# Designing an antibody against a halobacterial output domain

The binder covers one face of a helix in the target, a halobacterial output domain-containing protein, along with the loops on either side. This surface mixes hydrophobic side chains with acidic ones. All structures and outcomes here come from computational prediction, and real binding may differ.

Target sequence: MTFNRETGTYWAEFDGCALQPAVAVVYAVAEASQTDPLSLPPLQSVLDAEALNALVETNKNSQSQTDITVSFEYADHHVVLKEHGRIVITPPSAENR

The starting antibody Fv: VH: EVQLAESGGGLVQPGGSLRLSCAASGFTLSSYHTHWVRQVTGNGLEWVSTISSYGGIYYSDSVKGRFTVSRENAKNALFLQINGLRAGDTAVYYCARDYTFLYTYIALWGRGTLVTVSS VL: DIQMTQSPSSLSASLGDRVTITCRASQTVIFPVNWYQQKPGKAPKLLIYGSSNLQIGVPSRFSGSGSGTDFTLTISSLQPEDFATYYCQQSRFGILLTFGQGTRLEIK

This is the structural model for those sequences.
């Protein structure tokens, strides 16, 4: 996972065929925050993890050229899940209200 | 050679205590999730405890409050303090190494150390 | 919370038979399932990881499949050395582990 200083974001890629997207999101946020994934709030508290996995699987089988992205807040991070298993994480601001 | 070696098992009376040790060689123990897994003779495998690579400590409900897992990085060793022992704690205790990312699985096990709680 | 139930608890089969062992999760799981072989007096040996990936050094007659709640281990042609007990295992992030109760395979 790499950090982009110009945008203040973390970037990760996972193989969507080998790892469920919901699990990959939790791993990525845990790495960005340097904590055990089990210490984070459940992903189910902010979205349906099975629905997220199903949506990504459906997107892989589509002929559409539209870049489908999913974004949400999780564990005080802004998460964007893109095509081809790309995850972009914006960490919390120290002055966030 | 990449290895895990358990020791410290033995015969103990109910209510007694033992300290199990697991020495790691050929790799840095703290870079992995590490587990204690036990097995009653003729029965299945039961997870006991984990120290994560981040230092988080976790126990199964069956041992919570009685068992304490620890890691000494200078010794490259994992320990399990087992207190308040009962007949149901009689088992072979394995230490095990797990990976920390993507596919997690246990490809490295120790040989096990036997704990017998006499009645 | 997740329980892993294996079936059958034991079975006998002849050399060359195709053997299938199943593992059912108490609810849909999003984590992969691993399979282990254990012979008497020995530590478990990893066969399959990530539900379907063959561990290095494991014969190709072993295969794994499944998703959701139902997972299988298949031995395509049973050999004498396959007499053992088999365990499925699921783990949450490699930290909280759950094993099936085991399946004892006896060769006729």
């Amino acid at each position: 996972m790499t950090f982009n200083r110009e945008t203040g974001t973390y970037w990760a890629e996972f193989d969507g065929c080998a790892l469920q997207p919901a699990v990959a999101v939790v791993y990525a946020v845990a790495e960005a925050s340097q904590t055990d994934p089990l210490s984070l709030p459940p992903l189910q508290s902010v979205l349906d993890a099975e629905a997220l996995n199903a949506l990504v699987e459906t997107n892989k089988n589509s002929q559409s050229q539209t870049d489908i992205t999913v974004s949400f807040e999780y564990a005080d991070h802004h998460v964007v899940l893109k095509e081809h298993g790309r995850i972009v994480i914006t960490p919390p601001s120290a002055e966030n209200r | 050679e990449v290895q895990l070696a358990e020791s410290g098992g033995g015969l103990v009376q109910p209510g007694g205590s033992l300290r199990l040790s697991c020495a790691a060689s050929g790799f840095t123990l703290s870079s992995y999730h590490t587990h204690w897994v036990r097995q009653v003779t003729g029965n299945g495998l039961e997870w006991v405890s984990t120290i994560s690579s981040y230092g988080g400590i976790y126990y199964s409900d069956s041992v919570k409050g009685r068992f304490t897992v620890s890691r000494e990085n200078a010794k490259n060793a994992l320990f399990l303090q087992i207190n308040g022992l009962r007949a149901g704690d009689t088992a072979v205790y394995y230490c095990a190494r797990d990976y920390t990312f993507l596919y997690t699985y246990i490809a490295l096990w120790g040989r096990g150390t036997l704990v017998t709680v006499s009645s | 919370d997740i329980q892993m139930t294996q079936s059958p608890s034991s079975l006998s089969a002849s050399l060359g038979d195709r053997v299938t062992i199943t593992c059912r999760a108490s609810q849909t799981v999003i984590f992969p399932v691993n399979w282990y072989q254990q012979k008497p007096g020995k530590a478990p040996k990893l066969l399959i990881y990530g539900s379907s990936n063959l561990q290095i050094g494991v014969p190709s007659r072993f295969s794994g499949s499944g998703s959701g709640t139902d997972f299988t281990l298949t031995i395509s042609s049973l050999q004498p050395e396959d007499f053992a007990t088999y365990y499925c295992q699921q783990s949450r992030f490699g930290i909280l582990l759950t094993f099936g109760q085991g399946t004892r395979l006896e060769i006729k």

Residues are numbered sequentially along each chain, not by an antibody convention. Each design is made from, and compared with, the best so far, called the incumbent.

## CDR-H2 and the rim of the site

What happens with heavy-chain G56A and L102V plus light-chain T28I and F31W? Predicted affinity decreases. In the incumbent, heavy-chain L102 in CDR-H3 rests against target L19, and light-chain F31 in CDR-L1 against target V23; the other two positions only graze the target. The variant cannot be placed reliably, so the cause is unclear.

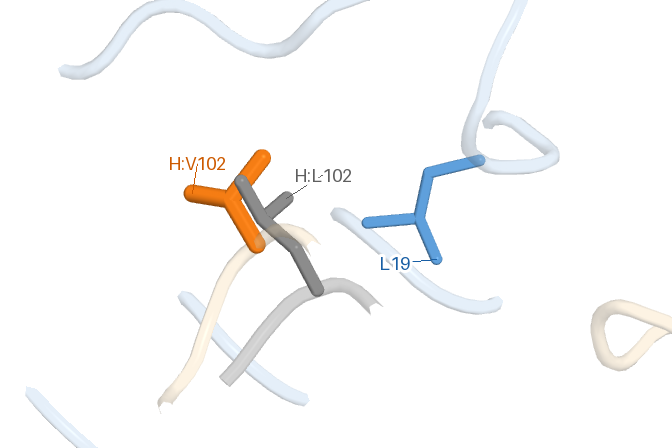
Heavy-chain L102V beside target L19, with the old side chain gray, the new one orange and the target blue. Throughout, dashed lines are the polar contacts of just the one model drawn; a bond that most other predictions lack is treated as absent in the text.

How do heavy-chain Y54H and F101E fare? The pair is predicted to be tolerated, with no clear gain, and the incumbent stays. Histidine, another flat ring, keeps the CDR-H2 tyrosine's contacts with target Q34, T35 and D36. Glutamate largely gives up the phenylalanine's contact with target Y27, while heavy-chain Y103 picks up target D15.

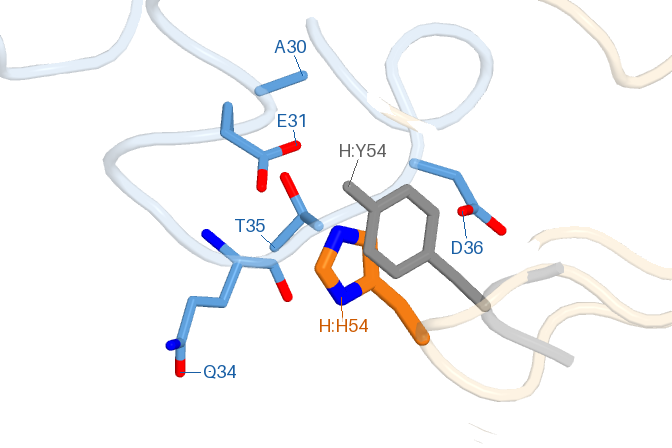
Heavy-chain Y54H near target E31, Q34, T35 and D36.

What about heavy-chain Y54M with light-chain T28R? This design comes out behind in the prediction. Methionine replaces the ring against target Q34 to D36 with a flexible chain. Arginine could in principle pair with target E50, which the threonine brushes, but no dependable pose emerges to show this.

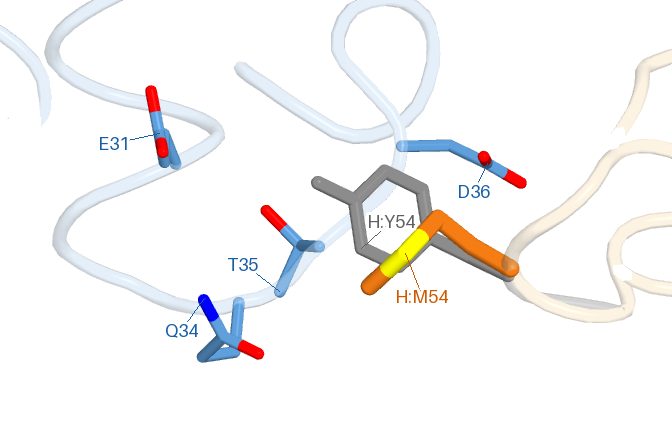
Heavy-chain Y54M laid onto the earlier pose, near target E31, Q34, T35 and D36.

What follows from heavy-chain Y54D and Y103K? The calculation disfavors them and leaves the pose uncertain. Aspartate may be repelled by target D36, and lysine replaces a CDR-H3 ring that leans on target A18.

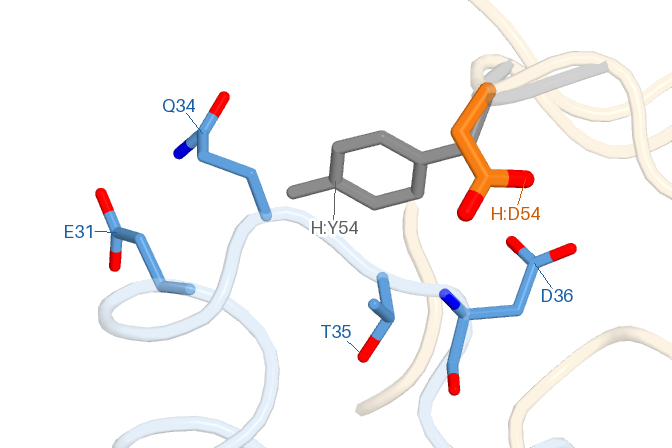
Heavy-chain Y54D laid onto the earlier pose, near target E31, Q34, T35 and D36.

## The light chain and the hydrophobic patch

How does the interface respond to heavy-chain G56K and T100N with light-chain F31L and L96F? Predicted affinity drops. The heavy-chain positions start out only skimming target D36 and Y27, while the light-chain substitutions reshape hydrophobic contacts with target V23 and L38. Without a trustworthy pose, none can be singled out.

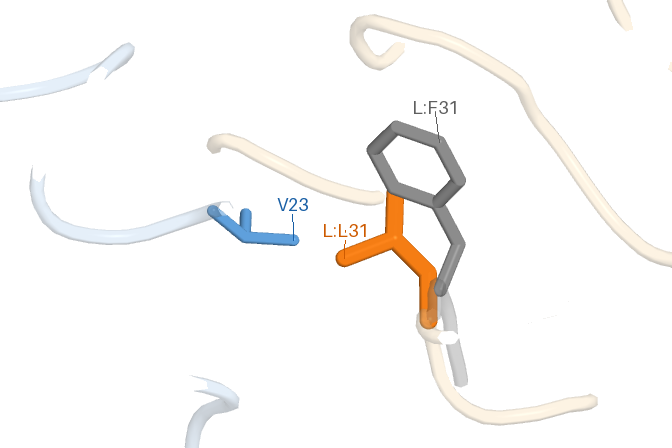
Light-chain F31L laid onto the earlier pose, beside target V23.

What do heavy-chain Y103I and light-chain I95R do? They are predicted to be damaging, and the binding mode is unresolved. Light-chain I95 in CDR-L3 lies against target P37 and L38, a nonpolar surface that probably suits arginine poorly. The ring at target A18 also goes.

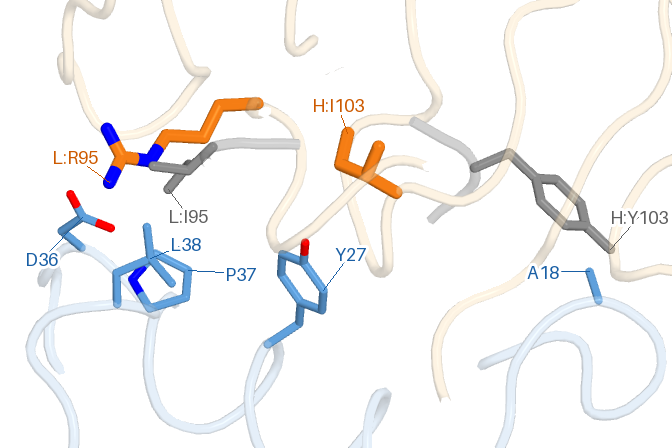
Light-chain I95R and heavy-chain Y103I with target A18, Y27, D36, P37 and L38.

And heavy-chain Y103S with light-chain F93W? Predicted affinity increases greatly, and both enter the incumbent. Tryptophan meets the same target residues as phenylalanine, V23, V26, Y27, P37 and L38, and its larger ring may fill this patch better. Serine gives up the contact with target A18, which is therefore dispensable here. The two contributions cannot be separated.

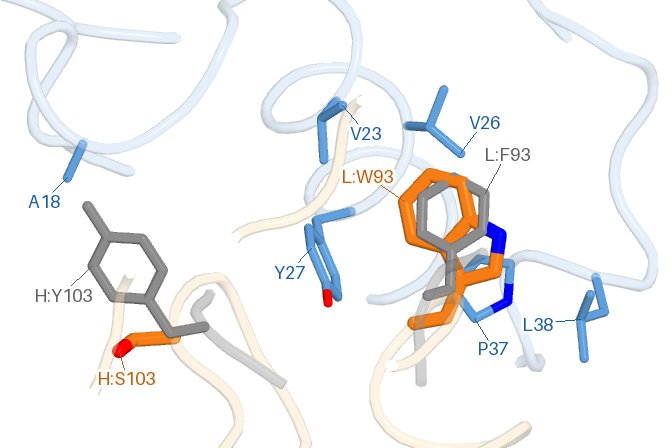
Light-chain F93W and heavy-chain Y103S with target A18, V23, V26, Y27, P37 and L38.

## Around target D36 and Y27

What is the effect of heavy-chain S52K and Y54K? The design falls far behind in the prediction, with no reliable pose. Heavy-chain S52 hydrogen-bonds to target D36, and heavy-chain Y54 covers the same loop. Lysines complement the acid in charge, but may be too long to fit here.

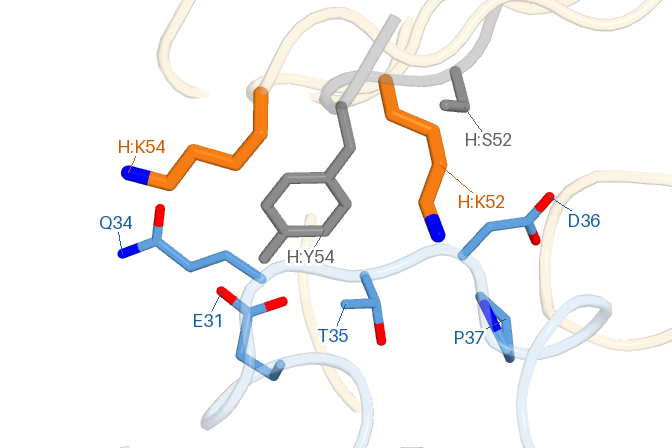
Heavy-chain Y54K and S52K near target E31, Q34, T35, D36 and P37.

How about heavy-chain Y54N, Y58D and F101Y with light-chain R92K? The calculation strongly disfavors this set and settles on no pose. Heavy-chain Y58 hydrogen-bonds to target D36 and lies against target L38; aspartate there would set acid against acid. The ring at heavy-chain 54 also goes, and heavy-chain F101, by now touching target M1, A12, Y27, A28 and E31, gains a hydroxyl. Light-chain R92 is marginal to begin with.

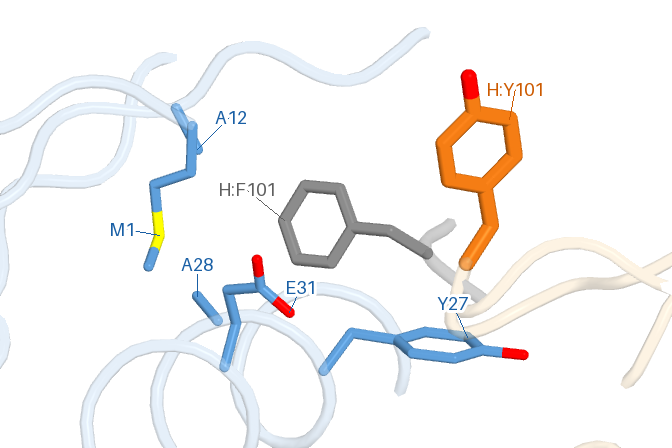
Heavy-chain F101Y laid onto the earlier pose, with target M1, A12, Y27, A28 and E31.

What comes of heavy-chain T34M and G56N with light-chain I30E and W93F? Predicted affinity decreases sharply. Asparagine gains a hydrogen bond to target D36, and heavy-chain 34 stays out of contact. However, the smaller ring at light-chain 93 loses target V23, glutamate at light-chain 30 loses target Q20, and heavy-chain F101 loses target A28. Poorer hydrophobic coverage is a plausible cause.

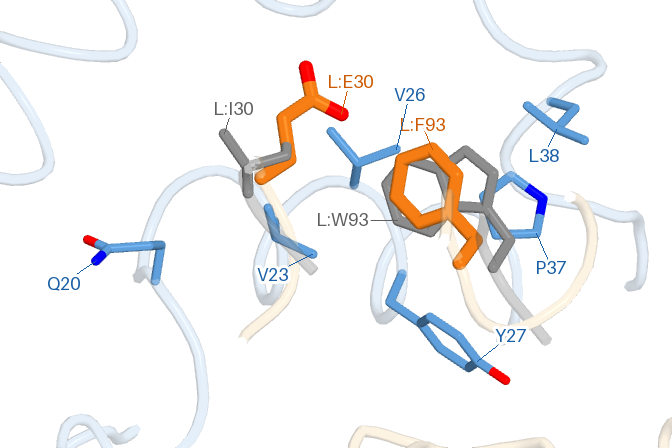
Light-chain W93F and I30E with target Q20, V23, V26, Y27, P37 and L38.

What if heavy-chain G56N is paired with heavy-chain L102F? This design comes out ahead in the prediction and becomes the incumbent. Asparagine again hydrogen-bonds to target D36, which glycine only brushes. Phenylalanine keeps leucine's contacts with target F14, L19, A24 and Y27 and extends to A12. Either may help, and the earlier setback involving G56N probably stems from its companions.

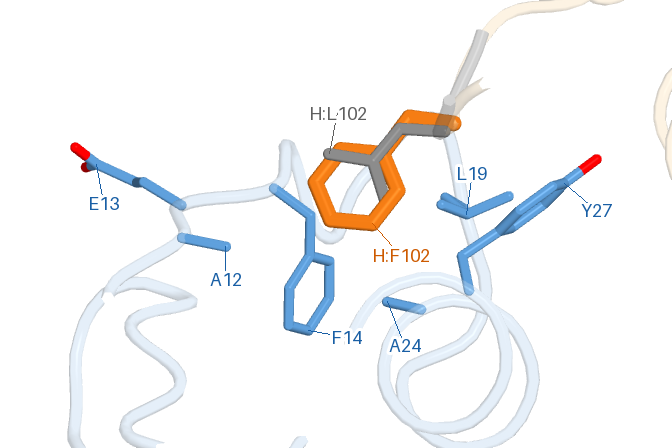
Heavy-chain L102F among target A12, E13, F14, L19, A24 and Y27.

## The loops along the helix

How does the prediction treat light-chain I30Y, W93I, G94F and L96W? It finds them severely damaging and yields no credible pose. The broad ring on the patch from target V23 to L38 disappears, while bulkier residues arrive beside target V23, Y27 and L38. Lost coverage and crowding are both possible.

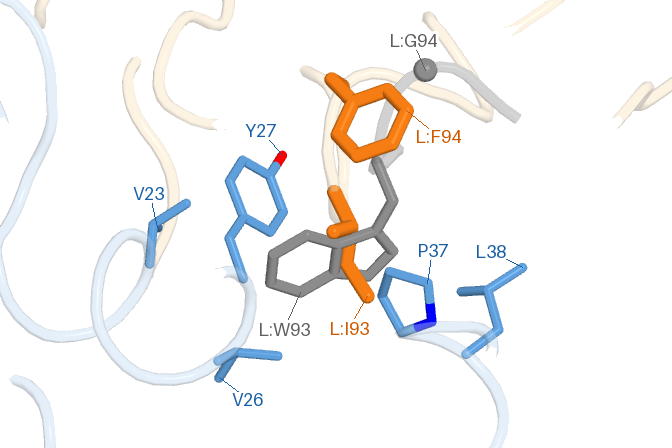
Light-chain W93I and G94F with target V23, V26, Y27, P37 and L38.

What results from heavy-chain H33D and Y99Q with light-chain I30G and I95L? Predicted affinity falls steeply. Glycine nearly abandons the isoleucine's contacts with target Q20 and V23, and heavy-chain 33 in CDR-H1 turns acidic and loses its faint contact with target D36. Light-chain L95 retains target D36 and L38, and heavy-chain 99 remains out of contact. New contacts appear elsewhere, including a backbone hydrogen bond between light-chain W93 and target Y27, so contacts only partly explain the loss.

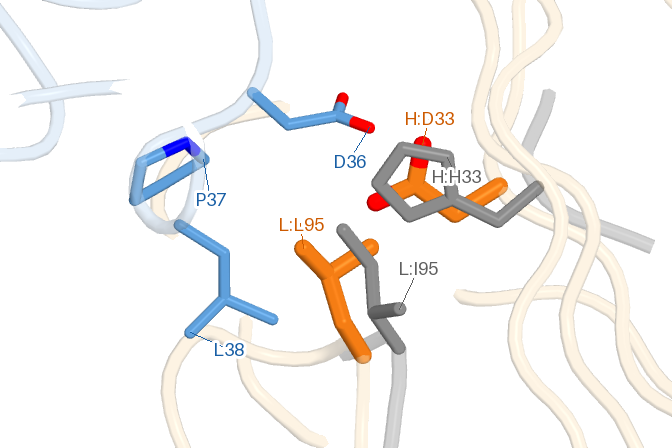
Light-chain I95L and heavy-chain H33D near target D36, P37 and L38.

Where do heavy-chain Y54F, Y58N and F101Y with light-chain F31S land? Far behind in the prediction, without a dependable pose. In the incumbent, heavy-chain Y54 and Y58 hydrogen-bond to target E31 and D36 respectively. Phenylalanine lacks the hydroxyl, and asparagine has less reach. Serine also removes a ring from target V23, and heavy-chain 101 becomes more polar beside target Y27 and A28.

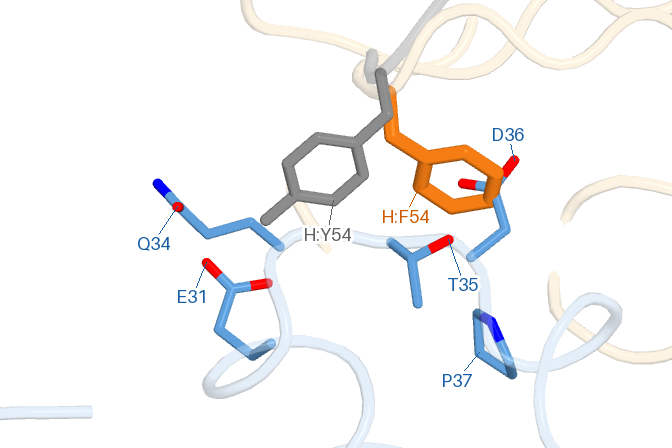
Heavy-chain Y54F laid onto the earlier pose, near target E31, Q34, T35, D36 and P37.

## Target E31 and the loop before the helix

What do heavy-chain S53K, T104F and A107D with light-chain F31Y bring? The combination is predicted to be advantageous, and all four are carried forward. Lysine forms a salt bridge with target E31, where serine has no lasting contact. Phenylalanine lies against target L19 and Y27, whereas threonine only grazes Y27. Light-chain Y31 stays on target V23, and heavy-chain D107 remains off the interface.

Nearby, heavy-chain T100 gains a backbone hydrogen bond to target Y27, and heavy-chain F102 reaches target A28 as heavy-chain F101 withdraws from M1, Y27 and A28. The salt bridge and new ring are likely contributors, though neither is tested alone.

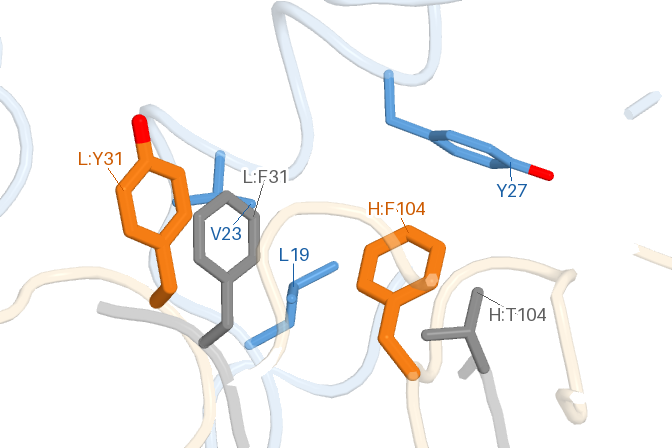
Heavy-chain T104F and light-chain F31Y with target L19, V23 and Y27.

What happens with heavy-chain N56D and light-chain N53H? They are heavily disfavored by the calculation, and the pose becomes uncertain. Aspartate swaps a hydrogen-bond donor to target D36 for a like charge. Light-chain N53 in CDR-L2 bonds to the backbone of target C17 and touches A18, an arrangement histidine may not reproduce.

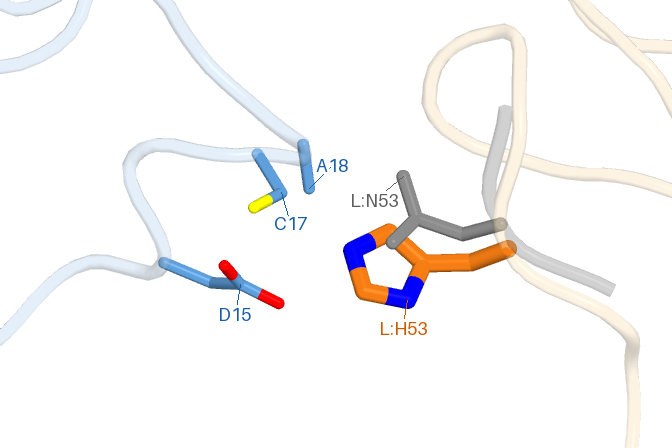
Light-chain N53H near target D15, C17 and A18.

How do the reversions heavy-chain F102L and light-chain Y31F compare? Predicted affinity decreases. Leucine keeps target Y27 and adds a backbone hydrogen bond to it, but loses A12, F14 and A28. Light-chain 31 still meets target V23. Light-chain N53 and W93 lose their hydrogen bonds to the target backbone, and light-chain P32 takes over from Y49 at target A18, suggesting a shift in fit.

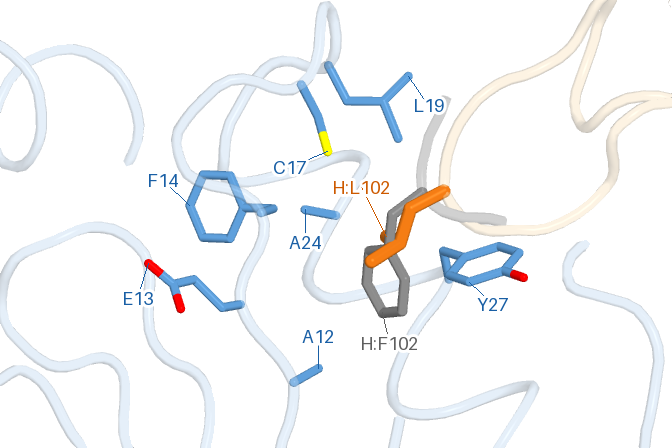
Heavy-chain F102L among target A12, E13, F14, C17, L19, A24 and Y27.

## The whole interface

The best design carries heavy-chain S53K, G56N, L102F, Y103S, T104F and A107D with light-chain F31Y and F93W. It comes out far ahead of the start in the prediction, with a confidently modelled interface.

Its sequence: VH: EVQLAESGGGLVQPGGSLRLSCAASGFTLSSYHTHWVRQVTGNGLEWVSTISKYGNIYYSDSVKGRFTVSRENAKNALFLQINGLRAGDTAVYYCARDYTFFSFYIDLWGRGTLVTVSS VL: DIQMTQSPSSLSASLGDRVTITCRASQTVIYPVNWYQQKPGKAPKLLIYGSSNLQIGVPSRFSGSGSGTDFTLTISSLQPEDFATYYCQQSRWGILLTFGQGTRLEIK

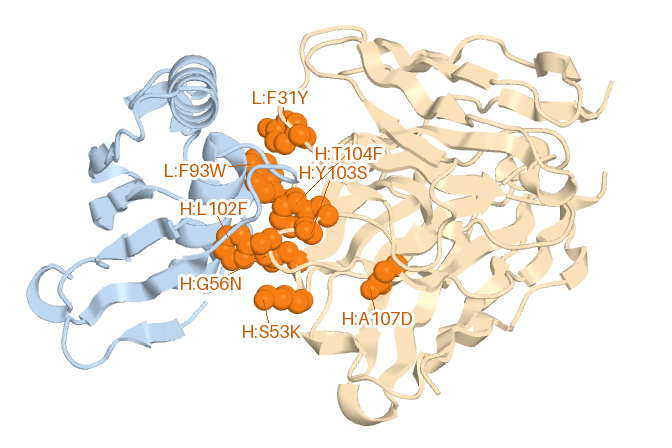
The final complex, with the target pale blue, the binder pale orange and side chains that differ from the start as orange spheres.

The predictions favor aromatic coverage of the target helix and its neighbors: tryptophan at light-chain 93 across target V23, V26, Y27, P37 and L38, and phenylalanines at heavy-chain 102 and 104 around target F14, L19 and Y27. Light-chain I30 and Y31 cover target V23, while light-chain I95 and L96 supply nonpolar contact with target L38.

At the acidic edge, they favor neutral hydrogen-bond donors to target D36, namely heavy-chain S52, N56 and Y58, with heavy-chain K53 and Y54 meeting target E31. At the other edge, light-chain N53 bonds to the backbone of target C17.

Designs with aspartate near target D36, lysine at heavy-chain 52, 54 or 56, a smaller residue in place of light-chain W93, or a charge at light-chain 30 or 95 all fall behind in the prediction. These are the features to avoid, though each is seen only alongside other substitutions.